# A nanobody against a DUF2508 family protein

The starting design is a nanobody (VHH) that lies across a helical surface of its target, a DUF2508 family protein from a Bacillota bacterium. All structures here are models, and every effect on binding is calculated rather than measured.

Target sequence: MKEFSFRKRSKQAPEETTLEDEVRAACREWQLAEQIFREVQPEFIDSAILHWKSMEERYRVLLRRILSERTANEV

Starting nanobody: QVQLVETGGGLVQTGGSLRLSCKASGRLFDIYDSGWFRQAPGKERDFVAKIIWFNGATTYADSVKGRFTISRDNASNMVYLLMNNLKPEDTAVYYCAAILPPPPRFPYGSVYQYWGQGTQVTVSS

The two are predicted to dock like this:
């Protein structure tokens, strides 16, 4: 049975809070991936760089999205 | 939402010491870089100190190096600025800041910067 049936999510959390939480989580993942890259053994450097840059792009997308949403709400 | 409240400001004599405290509230505060800035009357807001969340690295303005120490307690969501050997030129309103670091080449610059209301520090001659 899916959790969706608890769409008591019609009792919505504020939209800004939800997207803001995703932005914060993406920032954390990006910064942790950078730390992993700086500490990884040499044979894992390429993998760590790819992961770090993937998290960076995800963060960039989510950040752009919340800016877009705030601008639209202000117009 | 991150909310910041500064305490610990006041009047102190030249050569004295103060410790500023900043209580942060809000989800995921542990991913924000934390900092202190100050603004003297008629001047721009100047950088004082920063501490990076993921490794604890600290950076100081040249004018405060060796006298000020920034620290952070993630368990209590507190940021501190210990100010020693205060000088009249340190007189300013001190602001606590929390900043989500922008990714490289981000066209909007800083996106989320949260600031406290500030606390006055006055250093008398």

Residues are numbered sequentially along each chain, not by an antibody scheme. The binder's CDR1 lies against target Asp21, Arg24, Cys27 and Arg28, and CDR2 reaches target Arg28, Gln31 and Gln35. CDR3 covers target Cys27, Trp30 and the stretch from Glu56 to Leu67. Every replacement is made in the binder, and each mutant is compared with the reference, the best design up to that point.

## 1. W53T

Trp53 in CDR2 rests against target Arg28 and Gln31. The threonine mutant is a better predicted binder and becomes the reference. Thr53 makes no lasting contact with the target, and binder Val111 leaves target Leu63. The contacts do not explain the gain, though the bulky indole may have been awkward to accommodate.

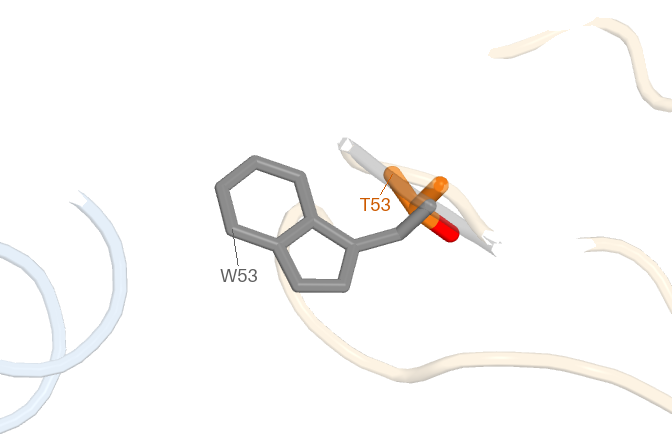
W53T, with no target residue near enough to draw; close-ups show the old side chain in gray, the new in orange and target residues in blue. The close-ups each come from a single predicted structure, whose polar contacts are dashed; the text counts only contacts that most of the models share.

## 2. P101V

Pro101 in CDR3 touches target Cys27 and forms a backbone hydrogen bond to target Tyr59. Valine here is expected to reduce affinity sharply. The mutant cannot be placed reliably on the target. Proline restricts backbone rotation, so its ring may hold the loop in the shape this site requires.

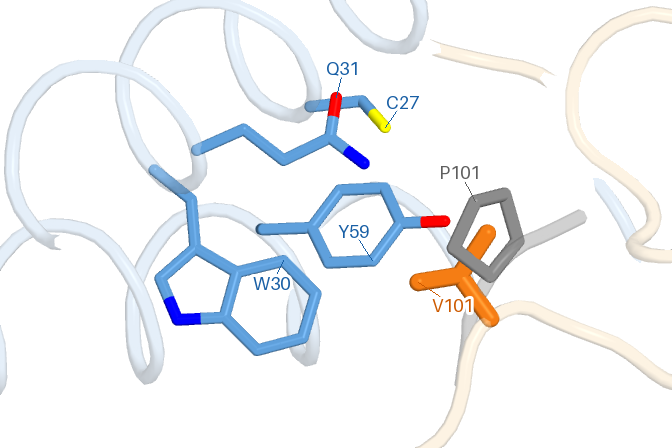
P101V beside target Cys27, Trp30, Gln31 and Tyr59.

## 3. L28A

Leu28 in CDR1 lies against target Glu20 and Arg24. With alanine, the design is a far poorer predicted binder, and its position on the target becomes uncertain. A methyl group probably cannot cover the aliphatic portions of these charged side chains as leucine does.

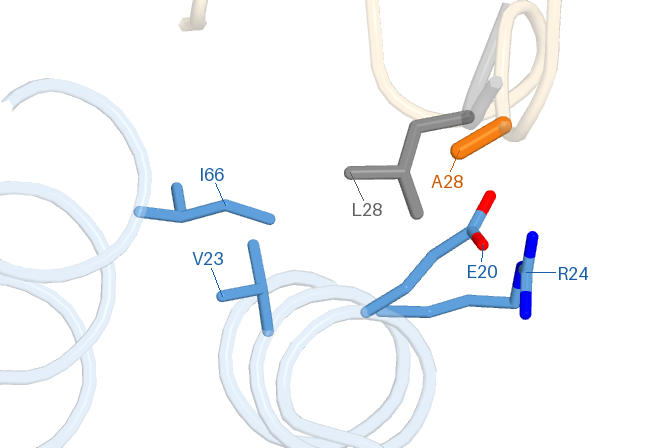
L28A with target Glu20, Val23, Arg24 and Ile66.

## 4. P104E

Pro104 in CDR3 contacts target Glu56 and hydrogen-bonds through its backbone to target Arg60. Glutamate leaves predicted affinity about the same, and the reference stands.

Glu104 keeps both interactions and adds a backbone hydrogen bond to Glu56. Binder Pro103 trades target Trp30 for Glu56, binder Val111 meets target Leu67, and binder Asp30 gains a backbone hydrogen bond to target Arg28. The tolerance may reflect a position that works mainly through its backbone.

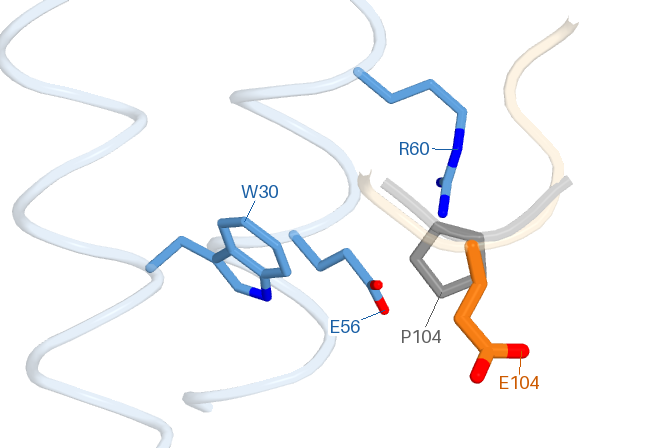
P104E near target Trp30, Glu56 and Arg60.

## 5. D30I

In the reference, Asp30 of CDR1 forms salt bridges with target Arg24 and Arg28. Isoleucine is expected to reduce affinity greatly. No dependable model of the complex emerges, plausibly because a hydrocarbon side chain leaves the arginines without their negative partner.

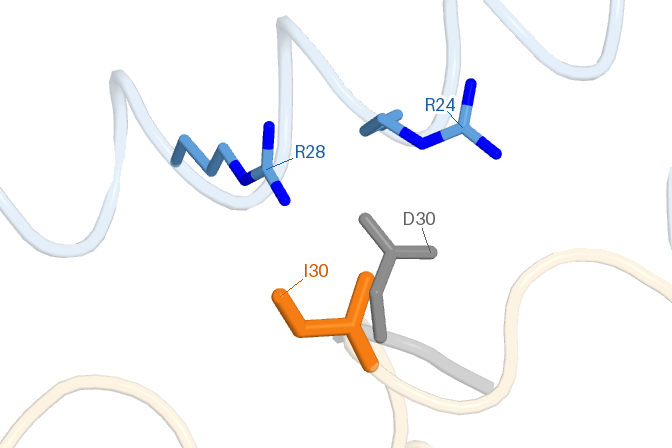
D30I facing target Arg24 and Arg28.

## 6. D30H + P104V

This mutant replaces both Asp30, the partner of target Arg24 and Arg28, and Pro104, which meets target Glu56 and Arg60. It is a much poorer predicted binder, with no well-defined binding geometry. Neither replacement is tested alone, but histidine lacks the negative charge, which makes position 30 the likelier cause.

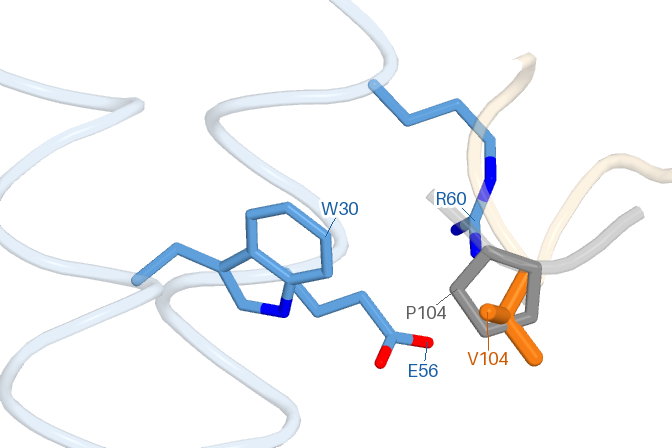
The P104V replacement with target Trp30, Glu56 and Arg60.

## 7. L28I

Leu28, next to target Glu20 and Arg24, is exchanged for its isomer. The replacement is expected to reduce affinity severely, and the modelled placement is unreliable. Isoleucine is similarly hydrophobic but branches closer to the backbone. Taken with the alanine result, this suggests that the site depends on leucine's particular shape.

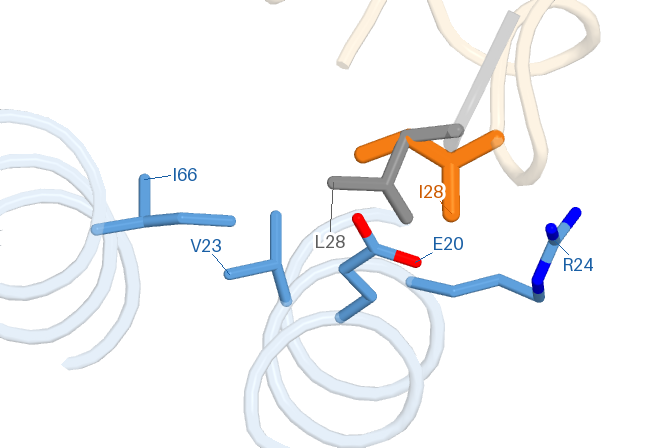
L28I among target Glu20, Val23, Arg24 and Ile66.

## 8. D30K + F106Y

Asp30 pairs with target Arg24 and Arg28, while Phe106 in CDR3 lies across target Arg60, Leu63, Arg64 and Leu67. Replacing both gives a far poorer predicted binder, for which no trustworthy arrangement is found. Lysine would put positive charge beside the arginines, which could suffice to explain the loss. The effect of the tyrosine hydroxyl remains unknown.

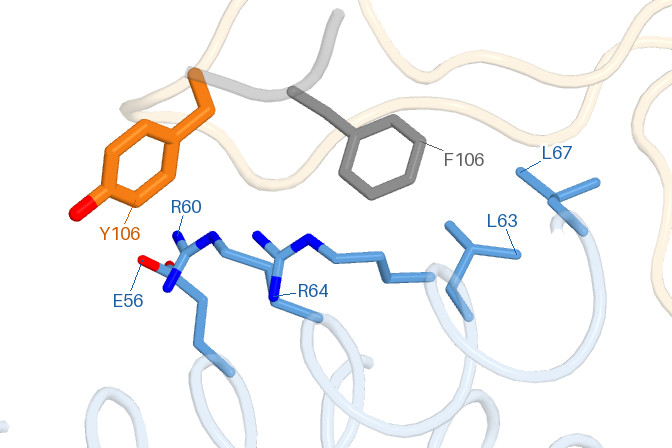
The F106Y replacement with target Glu56, Arg60, Leu63, Arg64 and Leu67.

## 9. P104R + R105G

Pro104 meets target Glu56 and Arg60, whereas its neighbour Arg105 has no persistent target contact. Together, the replacements are expected to enhance affinity greatly, and both enter the reference.

Arg104 makes backbone hydrogen bonds to Glu56 and Arg60, Gly105 just brushes Arg60, and binder Pro103 gains contact with Glu56. Arginine could complement the glutamate, while glycine could ease the turn or remove repulsion near Arg60. This mutant alone cannot separate those possibilities.

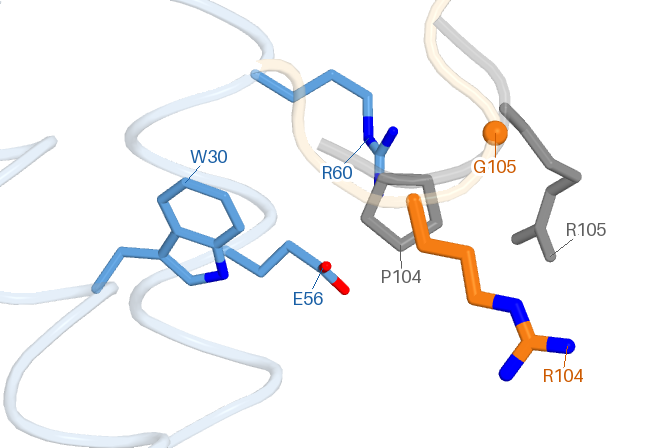
P104R + R105G beside target Trp30, Glu56 and Arg60.

## 10. F106I + Y112D

Phe106 covers target Arg60, Leu63, Arg64 and Leu67; Tyr112, also in CDR3, has no stable target contact in this reference. The double mutant is a much poorer predicted binder. Ile106 retains only Arg60, and Asp112 forms a salt bridge with target Arg70. Lost hydrophobic packing may outweigh the new ion pair, although either replacement could be responsible.

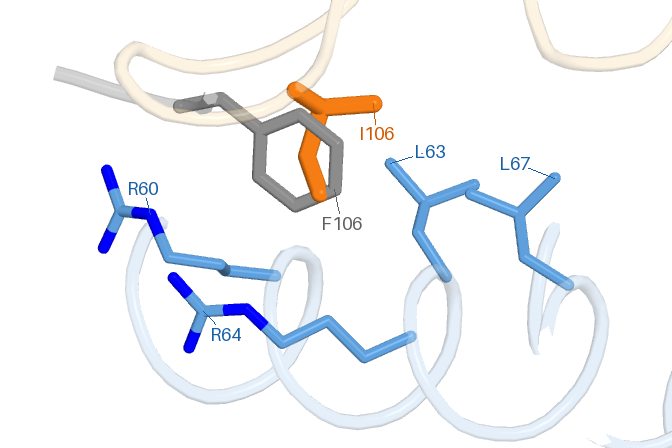
The F106I replacement against target Arg60, Leu63, Arg64 and Leu67.

## 11. T53W + F106I

Thr53, which stays clear of the target, reverts to tryptophan, and isoleucine again replaces Phe106 on the patch from target Arg60 to Leu67. The pair is expected to reduce affinity substantially.

The nanobody shifts. Ile106 reaches the same residues as phenylalanine did, and Trp53 finds no steady partner. Isoleucine may cover the patch less well than a flat ring, but undoing W53T could also contribute.

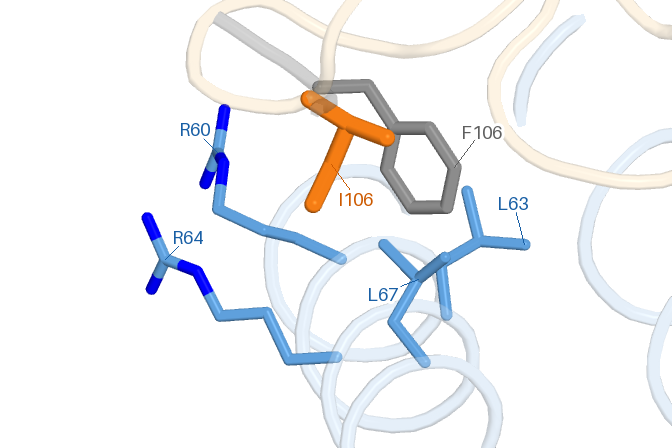
F106I with target Arg60, Leu63, Arg64 and Leu67.

## 12. Y112D + Q113T

In CDR3, Tyr112 makes no regular target contact and Gln113 touches target Leu67. This mutant is a far poorer predicted binder.

Asp112 again pairs with target Arg70, but Thr113 loses contact and the nanobody moves. Binder Arg27 leaves target Glu20, binder Leu100 leaves target Leu63, and binder Asp30 loses its salt bridge to target Arg24. The new ion pair apparently cannot offset this disruption, whichever replacement causes it.

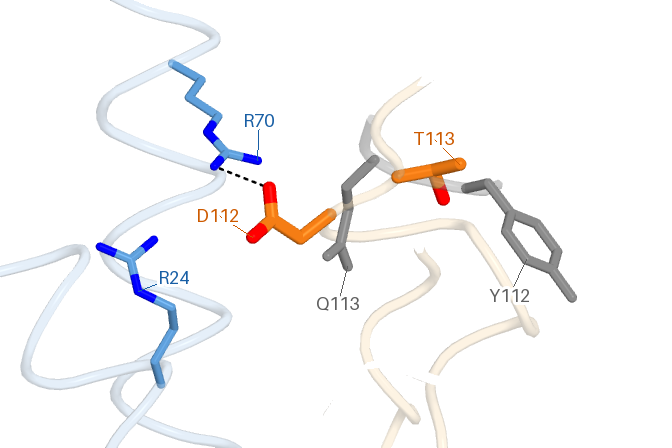
Y112D + Q113T with target Arg24 and Arg70.

## 13. Y32M

Tyr32 in CDR1 began with a hydrogen bond to target Arg24, but holds no consistent target contact in the current reference. Methionine is expected to enhance affinity and is carried forward. Met32 only grazes target Arg70, too little to explain the gain. Its flexible side chain may let the surrounding loops settle more comfortably.

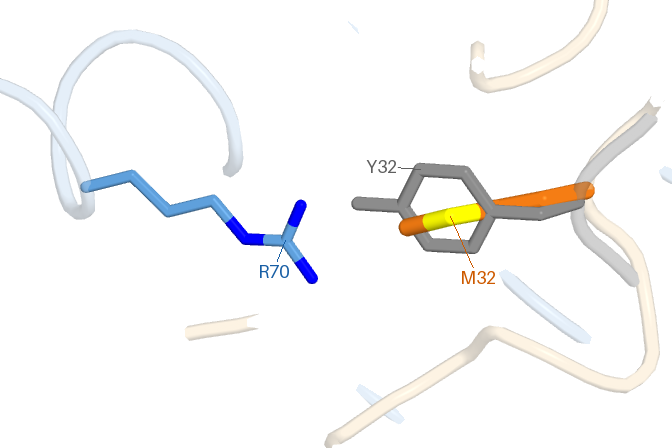
Y32M near target Arg70.

## 14. R104P

Arg104 now forms a salt bridge with target Glu56, besides backbone hydrogen bonds to Glu56 and target Arg60. Restoring proline leaves predicted affinity essentially unchanged, and the reference keeps arginine.

Pro104 rests against Glu56 and preserves the backbone bond to Arg60. The salt bridge thus seems dispensable, which points to Gly105 as the main source of the gain in mutant 9.

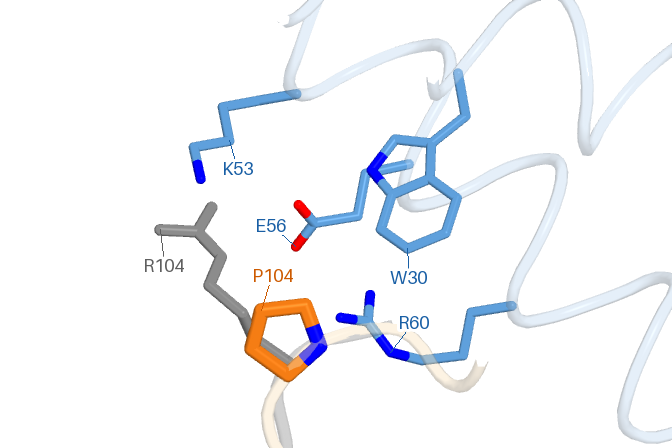
R104P with target Trp30, Lys53, Glu56 and Arg60.

## 15. R27Y + I31S

In CDR1, Arg27 touches target Glu20, and Ile31 sits against target Arg24, Cys27 and Arg28. The combination is expected to reduce affinity markedly.

Tyr27 contacts Glu20 and Arg24, but Ser31 only skims Arg24 and Cys27. The nanobody shifts, and binder Asp30 loses its salt bridge to Arg28. Small, polar serine probably fills the site poorly, though a contribution from tyrosine cannot be excluded.

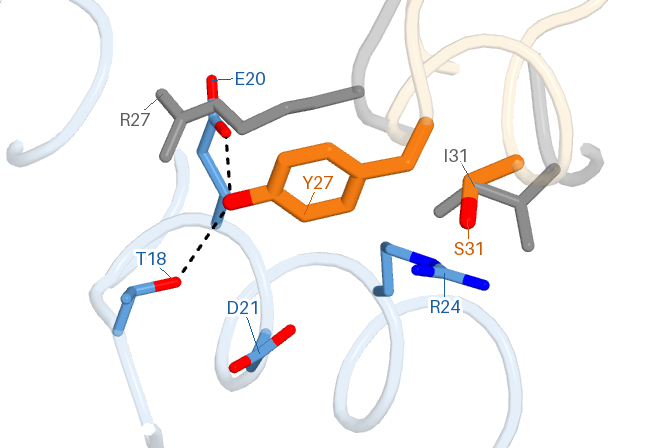
R27Y + I31S with target Thr18, Glu20, Asp21 and Arg24.

## 16. P101I

Pro101, which contacts target Cys27 and hydrogen-bonds to target Tyr59, is now replaced by isoleucine. The result is a much poorer predicted binder. Ile101 keeps the backbone bond but meets target Trp30 instead of Cys27, while binder Pro103 loses Trp30. As with valine, a branched hydrophobic side chain seems unable to reproduce the fit of the proline ring.

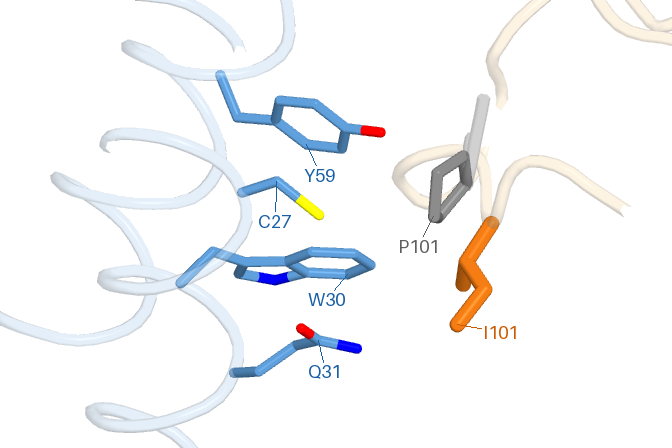
P101I beside target Cys27, Trp30, Gln31 and Tyr59.

## 17. F54Y

Phe54 in CDR2 leans on target Gln31. The tyrosine mutant is a comparable predicted binder, so phenylalanine stays. Tyr54 keeps that contact and adds a hydrogen bond to target Gln35, which may do little more than replace bonds to water.

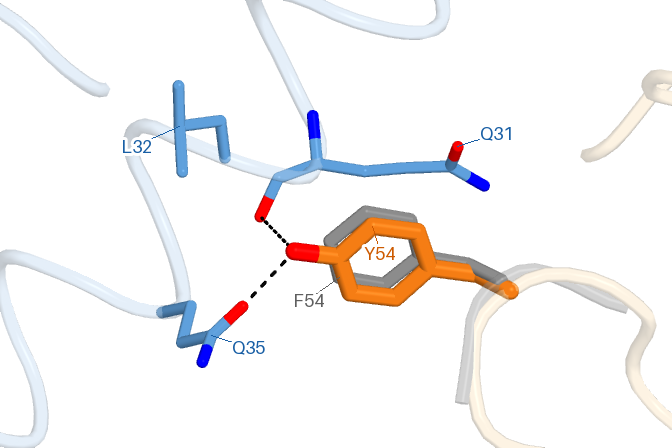
F54Y with target Gln31, Leu32 and Gln35.

## What the predictions favor

The best design carries Y32M + W53T + P104R + R105G. It is a far better predicted binder than the starting nanobody, and its interface is modelled with confidence.

Final nanobody: QVQLVETGGGLVQTGGSLRLSCKASGRLFDIMDSGWFRQAPGKERDFVAKIITFNGATTYADSVKGRFTISRDNASNMVYLLMNNLKPEDTAVYYCAAILPPPRGFPYGSVYQYWGQGTQVTVSS

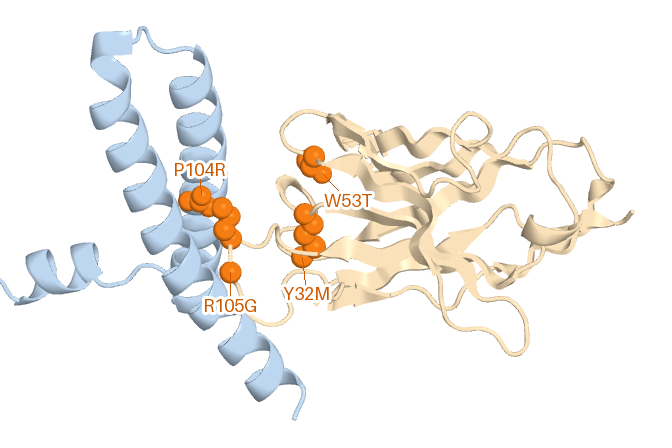
The final complex, with the target in pale blue, the binder in pale orange and side chains that differ from the start as orange spheres.

In CDR1, the predictions favor a negative charge at position 30, facing target Arg24 and Arg28, flanked by hydrophobic packing from Leu28 and probably Ile31. In CDR3, they favor proline at 101 against target Cys27 and Tyr59, with Pro103 retained in its contact with target Trp30. Phenylalanine appears best kept at 106, over target Leu63 and Leu67, although it is never replaced alone.

Binder position 104 accepts proline, glutamate or arginine, each preserving the backbone bond to target Arg60, and position 54 accepts phenylalanine or tyrosine. Threonine at 53, methionine at 32 and probably glycine at 105 improve predicted affinity despite little direct contact.

The models argue against removing the charge at 30, shortening or reshaping Leu28, and putting branched side chains at 101. They also give no reason to chase extra salt bridges or hydrogen bonds, least of all at the expense of existing packing.